# Design review: a minibinder against a chorismate mutase domain-containing protein

The target is a chorismate mutase domain-containing protein from Mycobacteriales.

Target sequence: MRQEIDRLDAAILEAVKRRTEVSKLIGKARMASGGTRLVHSREMKVIERYSELGPEGKDLAMLLLRLGRGRLGH

Starting binder: SEFEKKLKKYEKQYKAAVAAGLETEEQLKAALKPLWKEFDLISDEQKKILRAMDKASKKEKKELKKSFYELSQLEDDVNDEMDILEEKLAKVQQ

Structure prediction before any mutation:
């Protein structure tokens, strides 16, 4: 039903907003402590997790990671 | 490769924009443009690597992951530069 899709879209949007916020806080805390190396291997694990949705799931993971860096929508 | 040619092109454009100055809103926006093009170029290359990994052998995947991580480091460098310019731009716009 269209109403259920609208509710799901709202829930997805709120989760993405929260994920973005948390990712920025984690990145800020990591930079303040001088750690940088684990970001790249952690990002590959996120991409692999979303691969359950197929190749498009990896694209979605890439977009979520870029949102967390503040580098989407220019 | 096409990626390396385009990357060098955008780096040249960036250096030229920096040489012109980083004082005004217009100058800062002009320097940011080639950096956004580098960011998009790196992102597109990483997507190609992910697609290649779907059909790669274990040995090929290891090499592809190495390339992916190298591009992530390059993207971090571009992001750091963009952060500096965006902070300056925000101050000028106040």
């Amino acid at each position: 039903m269209r109403q259920e899709i609208d509710r799901l879209d709202a829930a997805i949007l709120e989760a993405v907003k929260r994920r973005t916020e948390v990712s920025k806080l984690i990145g800020k805390a990591r930079m303040a402590s001088g750690g940088t190396r684990l970001v790249h291997s952690r990002e590959m694990k996120v991409i692999e997790r979303y691969s359950e949705l197929g190749p498009e799931g990896k694209d979605l993971a890439m977009l979520l990671l870029r949102l967390g860096r503040g580098r989407l929508g220019h | 490769s096409e990626f390396e040619k385009k990357l060098k092109k955008y780096e040249k454009q960036y250096k030229a924009a920096v040489a012109a100055g980083l004082e005004t809103e217009e100058q800062l926006k002009a320097a940011l443009k080639p950096l956004w093009k580098e960011f998009d170029l790196i992102s597109d290359e990483q997507k190609k690597i992910l697609r290649a990994m779907d059909k790669a052998s274990k040995k090929e995947k290891k090499e592809l992951k190495k390339s992916f991580y190298e591009l992530s480091q390059l993207e971090d460098d571009v992001n750091d530069e963009m952060d500096i310019l965006e902070e300056k731009l925000a101050k000028v716009q106040q």

All structures and binding outcomes here are computed predictions, and none is an experimental measurement.

## Ser43Phe/Tyr69Met

Ser43Phe/Tyr69Met ranks about level with the starting design, which remains the incumbent. On binder helix 2, Ser43 only grazes target Met62 and Arg66, while phenylalanine rests against both and Leu63. On helix 3, Met69 keeps the tyrosine's contacts with target His40 and Ser41 but loses Met44. Gain and loss may cancel, or both may matter little.

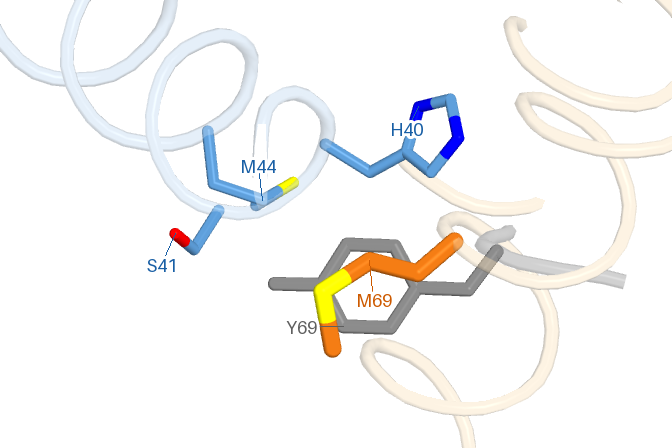
Tyr69Met, with the old side chain gray, the new one orange, and target His40, Ser41 and Met44 blue. These views use one predicted model apiece and draw its polar contacts as dashes; the text follows the consensus of the predictions, so the two can differ.

## Asp76Ser/Asn79Trp

Predicted binding is weaker with Asp76Ser/Asn79Trp. On the incumbent's helix 3, Asp76 brushes target His40, and Asn79 hydrogen-bonds to target Arg71. Tryptophan may disrupt that polar fit, but the variant cannot be placed reliably on the target, so its contacts are unknown.

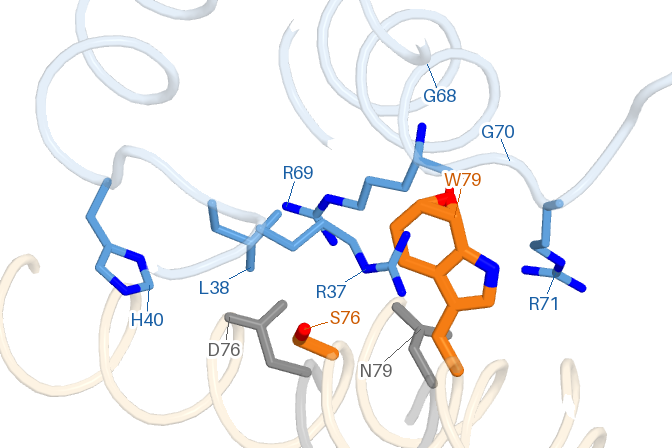
Asp76Ser/Asn79Trp, with target residues including His40, Arg69, Gly70 and Arg71.

## Ser43Tyr/Asp83Ile

Ser43Tyr/Asp83Ile ranks better and becomes the incumbent. Tyr43 lies against target Met62 and Arg66, which serine hardly reaches. On helix 3, Ile83 trades a salt bridge with target Arg71 for nonpolar contact with Met31, and binder Asn79 also loses its hydrogen bonds to that arginine. The added packing plausibly outweighs these polar losses, though neither change can be credited separately.

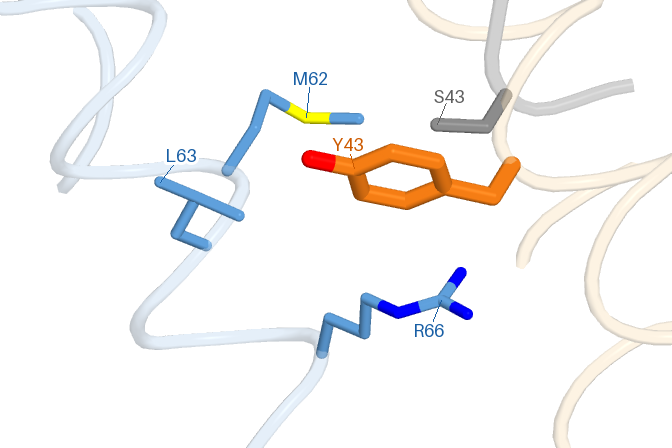
Ser43Tyr beside target Met62, Leu63 and Arg66.

## Arg51Glu

Arg51Glu leaves predicted binding essentially unchanged and is not kept. Reversing this helix 2 charge removes a salt bridge to target Asp59, and the glutamate finds no lasting partner. The bridge therefore appears dispensable.

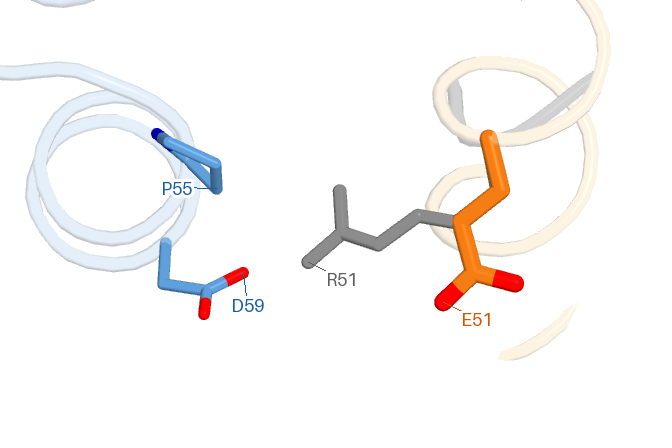
Arg51Glu with target Pro55 and Asp59.

## Glu75Trp

Glu75Trp makes predicted binding stronger and is carried forward. The helix 3 glutamate forms a salt bridge with target Arg69; tryptophan stays against that residue and also reaches Met62, Leu65 and Arg66. A broad aromatic ring can cover both nonpolar side chains and the flat faces of arginines, which probably repays the lost charge pair.

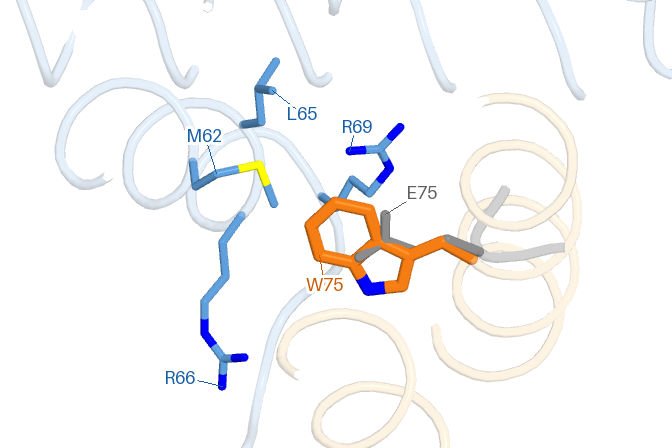
Glu75Trp with target Met62, Leu65, Arg66 and Arg69.

## Asp54Leu/Asp76Asn

The Asp54Leu/Asp76Asn variant ranks worse. Leu54, on helix 2, gives up the salt bridge to target Lys58 and scarcely meets it. Asn76 still touches target Arg30, but a hydrogen bond replaces the incumbent's salt bridge to Arg69. Packing around target Met44 also thins. Neutralizing acids that face basic residues is a likely cost, with each one's share unresolved.

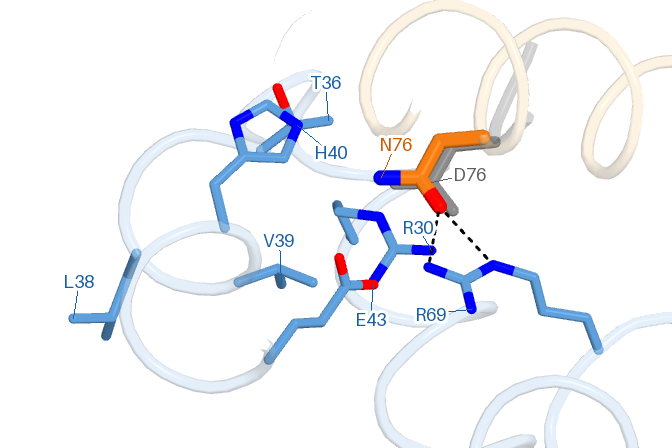
Asp76Asn amid target residues including Arg30, His40 and Arg69.

## Met82Trp

On its own, Met82Trp gives weaker predicted binding. The helix 3 methionine skims Gly70 in a target loop, whereas tryptophan leans on neighboring Arg71. Meanwhile binder Phe39 loses target Arg66 and Arg69, and binder Lys47 loses target Met62. The bulky ring may shift the binder at the expense of helix 2 packing.

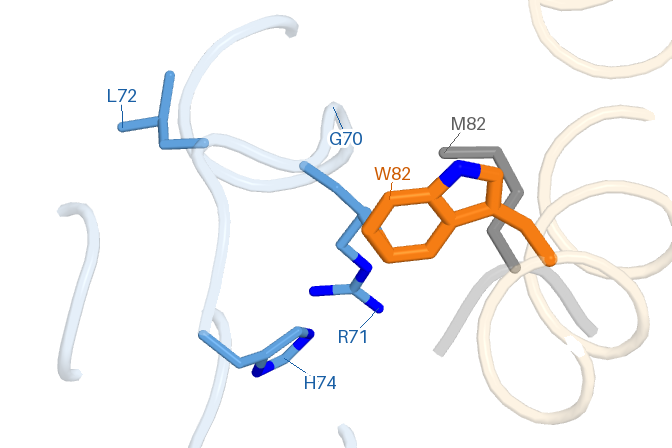
Met82Trp near target Gly70, Arg71, Leu72 and His74.

## Trp36Lys/Tyr69Leu

With Trp36Lys/Tyr69Leu the ranking hardly moves, so the incumbent stands. Its Trp36, on helix 2, has no stable target contact; lysine reaches target Arg71 but brings like charges together. Leu69 retains target His40 and Met44 while dropping Ser41, suggesting that this position does not need an aromatic ring.

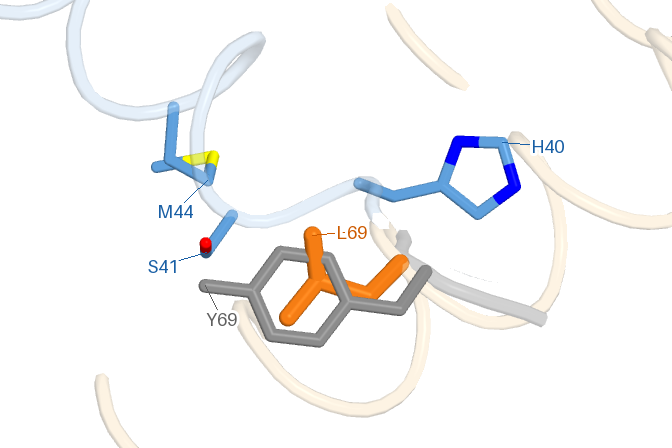
Tyr69Leu with target His40, Ser41 and Met44.

## Trp36Val/Asp40Trp

Trp36Val/Asp40Trp ranks far worse. Binder position 36 lacks a steady partner before and after. Further along helix 2, Trp40 exchanges a salt bridge with target Arg66 for contact with Leu63. Binder Tyr43 likewise moves from Arg66 to Leu63, and binder Phe39 loses target Arg69. This rearrangement makes Asp40Trp the likelier cause.

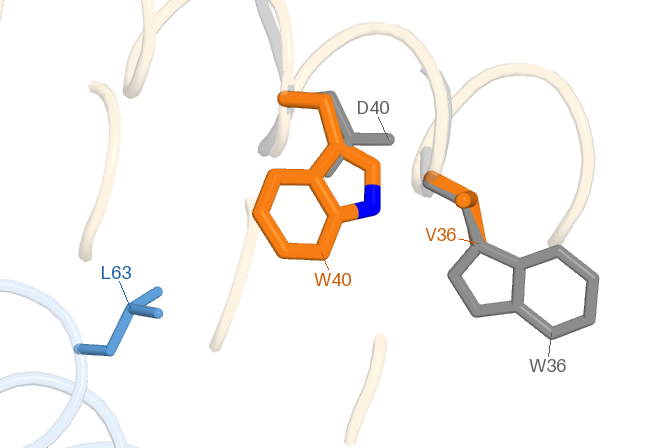
Trp36Val/Asp40Trp and target Leu63, with the old binder superimposed on the new pose.

## Trp36Asn/Tyr43Glu

Predicted binding is much weaker for Trp36Asn/Tyr43Glu. Asn36, like the tryptophan, makes no persistent contact. Glu43 gains salt bridges to target Arg66 and Arg69 but abandons Met62. Binder Trp75 also loses that methionine, and binder Phe39 loses both arginines. Complementary charge seems a poor substitute for aromatic packing on this patch.

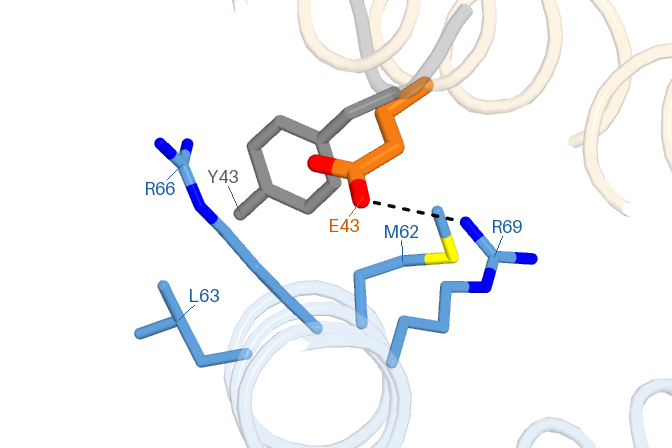
Tyr43Glu with target Met62, Leu63, Arg66 and Arg69.

## Tyr69Met/Ser72Leu

Tyr69Met/Ser72Leu ranks better, and both helix 3 changes enter the incumbent. Met69 keeps target His40 but releases Ser41 and Met44. Leu72 also stays against His40, without serine's hydrogen bond to target Glu43, while binder Gln73 gains one to target Thr36. Since the earlier variant containing Tyr69Met ranks level, leucine's larger nonpolar surface may be what helps, but it is not tested alone.

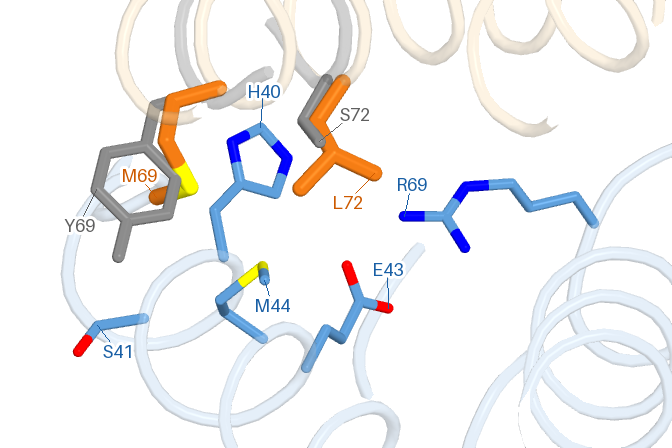
Tyr69Met/Ser72Leu with target His40, Ser41, Glu43, Met44 and Arg69.

## Tyr14Phe/Glu38Leu

Tyr14Phe/Glu38Leu makes no appreciable difference to predicted binding and is set aside. Neither position 14 on helix 1 nor position 38 on helix 2 engages the target steadily in either design. The incumbent's contact between its Trp36 and target His74 disappears without evident cost.

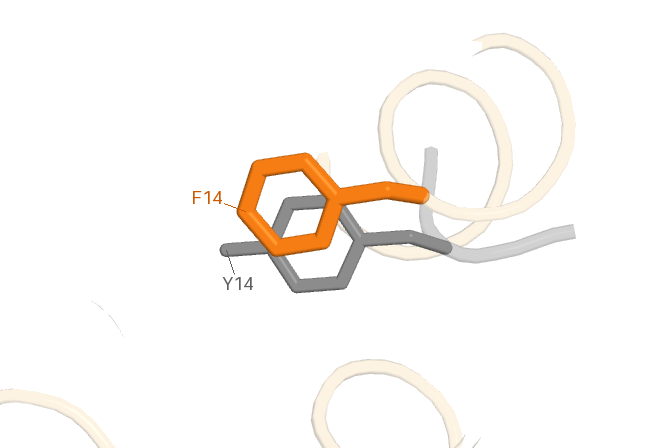
Tyr14Phe, with no target residue near enough to draw.

## Gln13Glu/Trp36Glu

Gln13Glu/Trp36Glu ranks alongside the incumbent without replacing it. Position 13, on helix 1, remains unengaged. Glu36 swaps contact with target His74 for a salt bridge to Arg71, and binder Asn79 gains a hydrogen bond to the backbone of target Arg69. These polar additions apparently offer little net benefit.

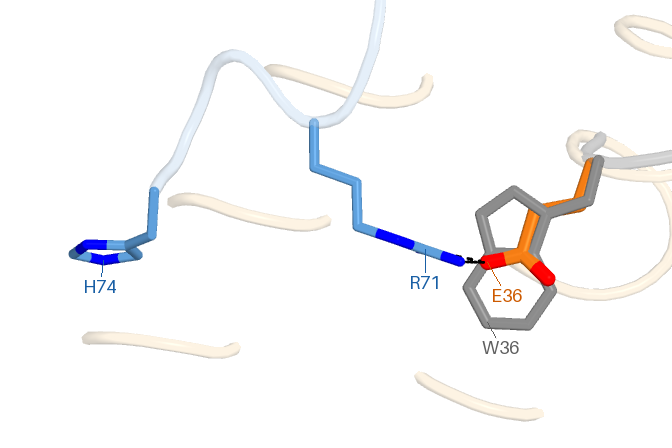
Trp36Glu beside target Arg71 and His74.

## Phe39Leu/Phe68Tyr

A far worse ranking follows Phe39Leu/Phe68Tyr. On helix 2, the smaller Leu39 loses the ring's hold on target Arg66 and Arg69. On helix 3, Tyr68 keeps target Met44 and Ile47 and hydrogen-bonds to Glu43, but leaves Met62, as do binder Gln46 and Trp75. Either the missing ring or the added hydroxyl could unsettle the central packing.

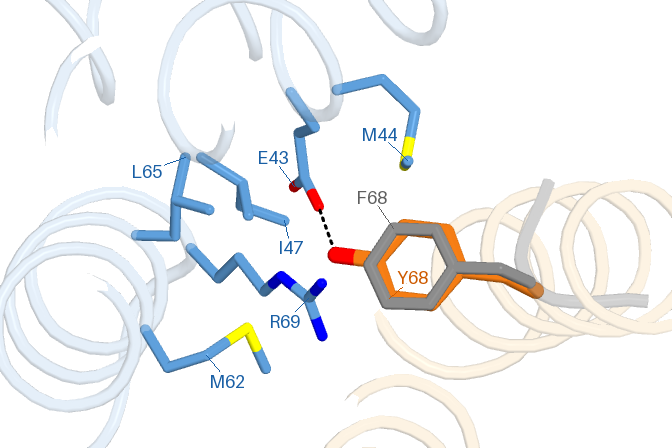
Phe68Tyr among target residues including Glu43, Met44, Ile47 and Met62.

## Asp54Arg/Asp76Tyr

Asp54Arg/Asp76Tyr leaves predicted binding far weaker. Arg54 loses the salt bridge to target Lys58 and settles against Pro55. Tyr76 contacts target Val39, Glu43 and Arg69, but forfeits aspartate's salt bridges to Arg30 and Arg69 and its hydrogen bond to His40. Binder Trp75 again loses target Met62. Lost charge pairing and added bulk may both contribute.

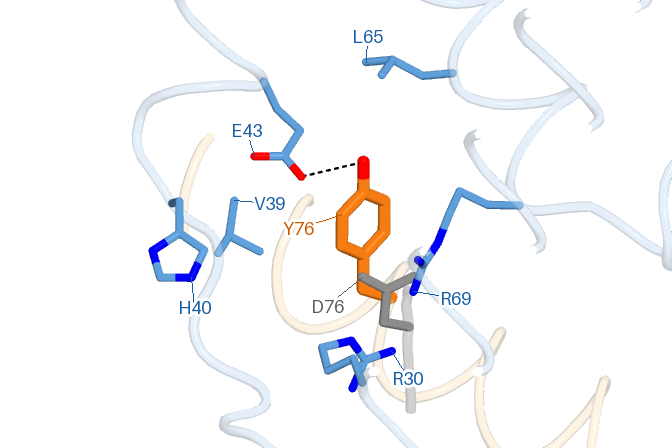
Asp76Tyr with target residues including Arg30, Val39, Glu43 and Arg69.

## Leu71Tyr/Met82Ile

The ranking is about the same for Leu71Tyr/Met82Ile, and the incumbent stays. On helix 3, neither residue at position 71 holds a target contact, and Ile82 gives up methionine's contact with target Gly70. That contact seems minor, so the earlier cost of tryptophan here more likely reflects its size.

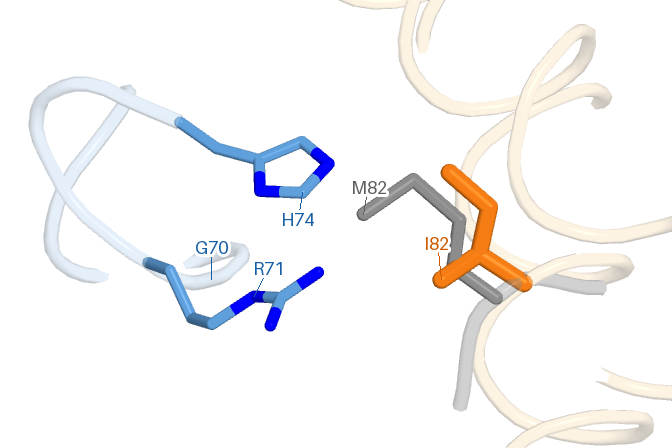
Met82Ile with target Gly70, Arg71 and His74.

## Trp36Thr/Met69Thr

Predicted binding holds roughly steady with Trp36Thr/Met69Thr, which is not adopted. Thr36 loses target His74, while Thr69 leaves target His40 and only brushes Met44. New packing by binder Leu72 on target Met44, and by binder Phe39 and Met82 on target Arg71, may compensate.

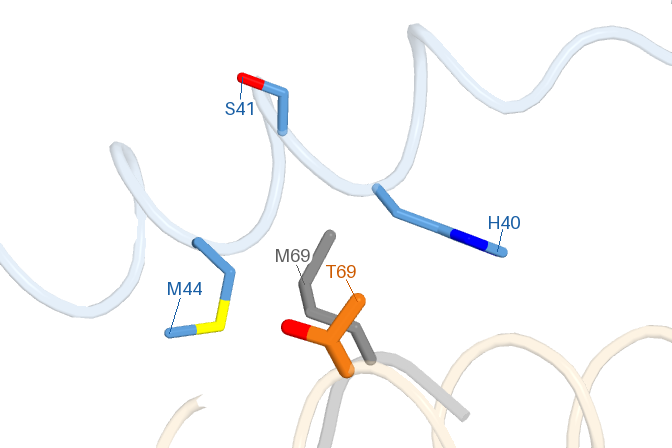
Met69Thr with target His40, Ser41 and Met44.

## Ser43Tyr/Tyr69Met/Ser72Leu/Glu75Trp/Asp83Ile

The best design overall carries these five changes. It ranks far better than the start, and its interface is predicted with confidence.

Final binder: SEFEKKLKKYEKQYKAAVAAGLETEEQLKAALKPLWKEFDLIYDEQKKILRAMDKASKKEKKELKKSFMELLQLWDDVNDEMIILEEKLAKVQQ

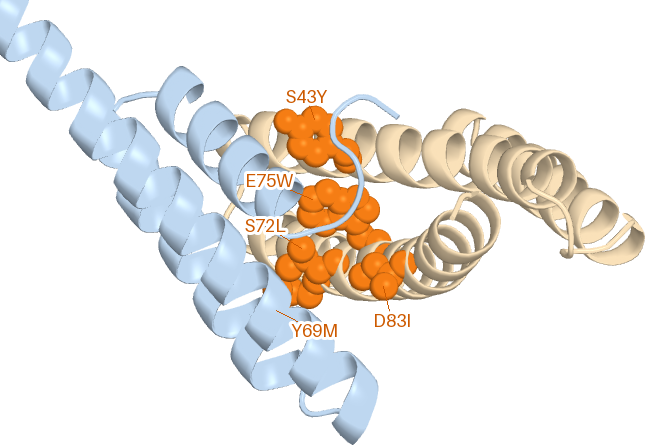
The final complex, with the target pale blue, the binder pale orange and side chains that differ from the start as orange spheres.

## What this target wants from a binder

The predictions favor aromatic cover over target Met62, Leu65, Arg66 and Arg69. Binder Trp75 has the clearest support, as the only improvement made alone. Binder Phe39 and Tyr43 share that patch, and Phe68 extends the cover to target Met44 and Ile47. Aliphatic side chains appear to suit binder position 72, against target His40, and position 83, against target Met31, although each arrives with another change.

Around this core, the predictions favor keeping binder Asp40, Asp54 and Asp76, which pair respectively with target Arg66, Lys58, and Arg30 plus Arg69. Every variant replacing any of them ranks worse, though all are double changes. Binder positions 36 and 69 accept varied side chains, and position 51 tolerates charge reversal.

The changes to avoid are a bulky ring at binder position 82, removal of those aspartates, and trading central aromatic packing for polar contacts. A new salt bridge or hydrogen bond is not expected to repay lost packing around target Met62.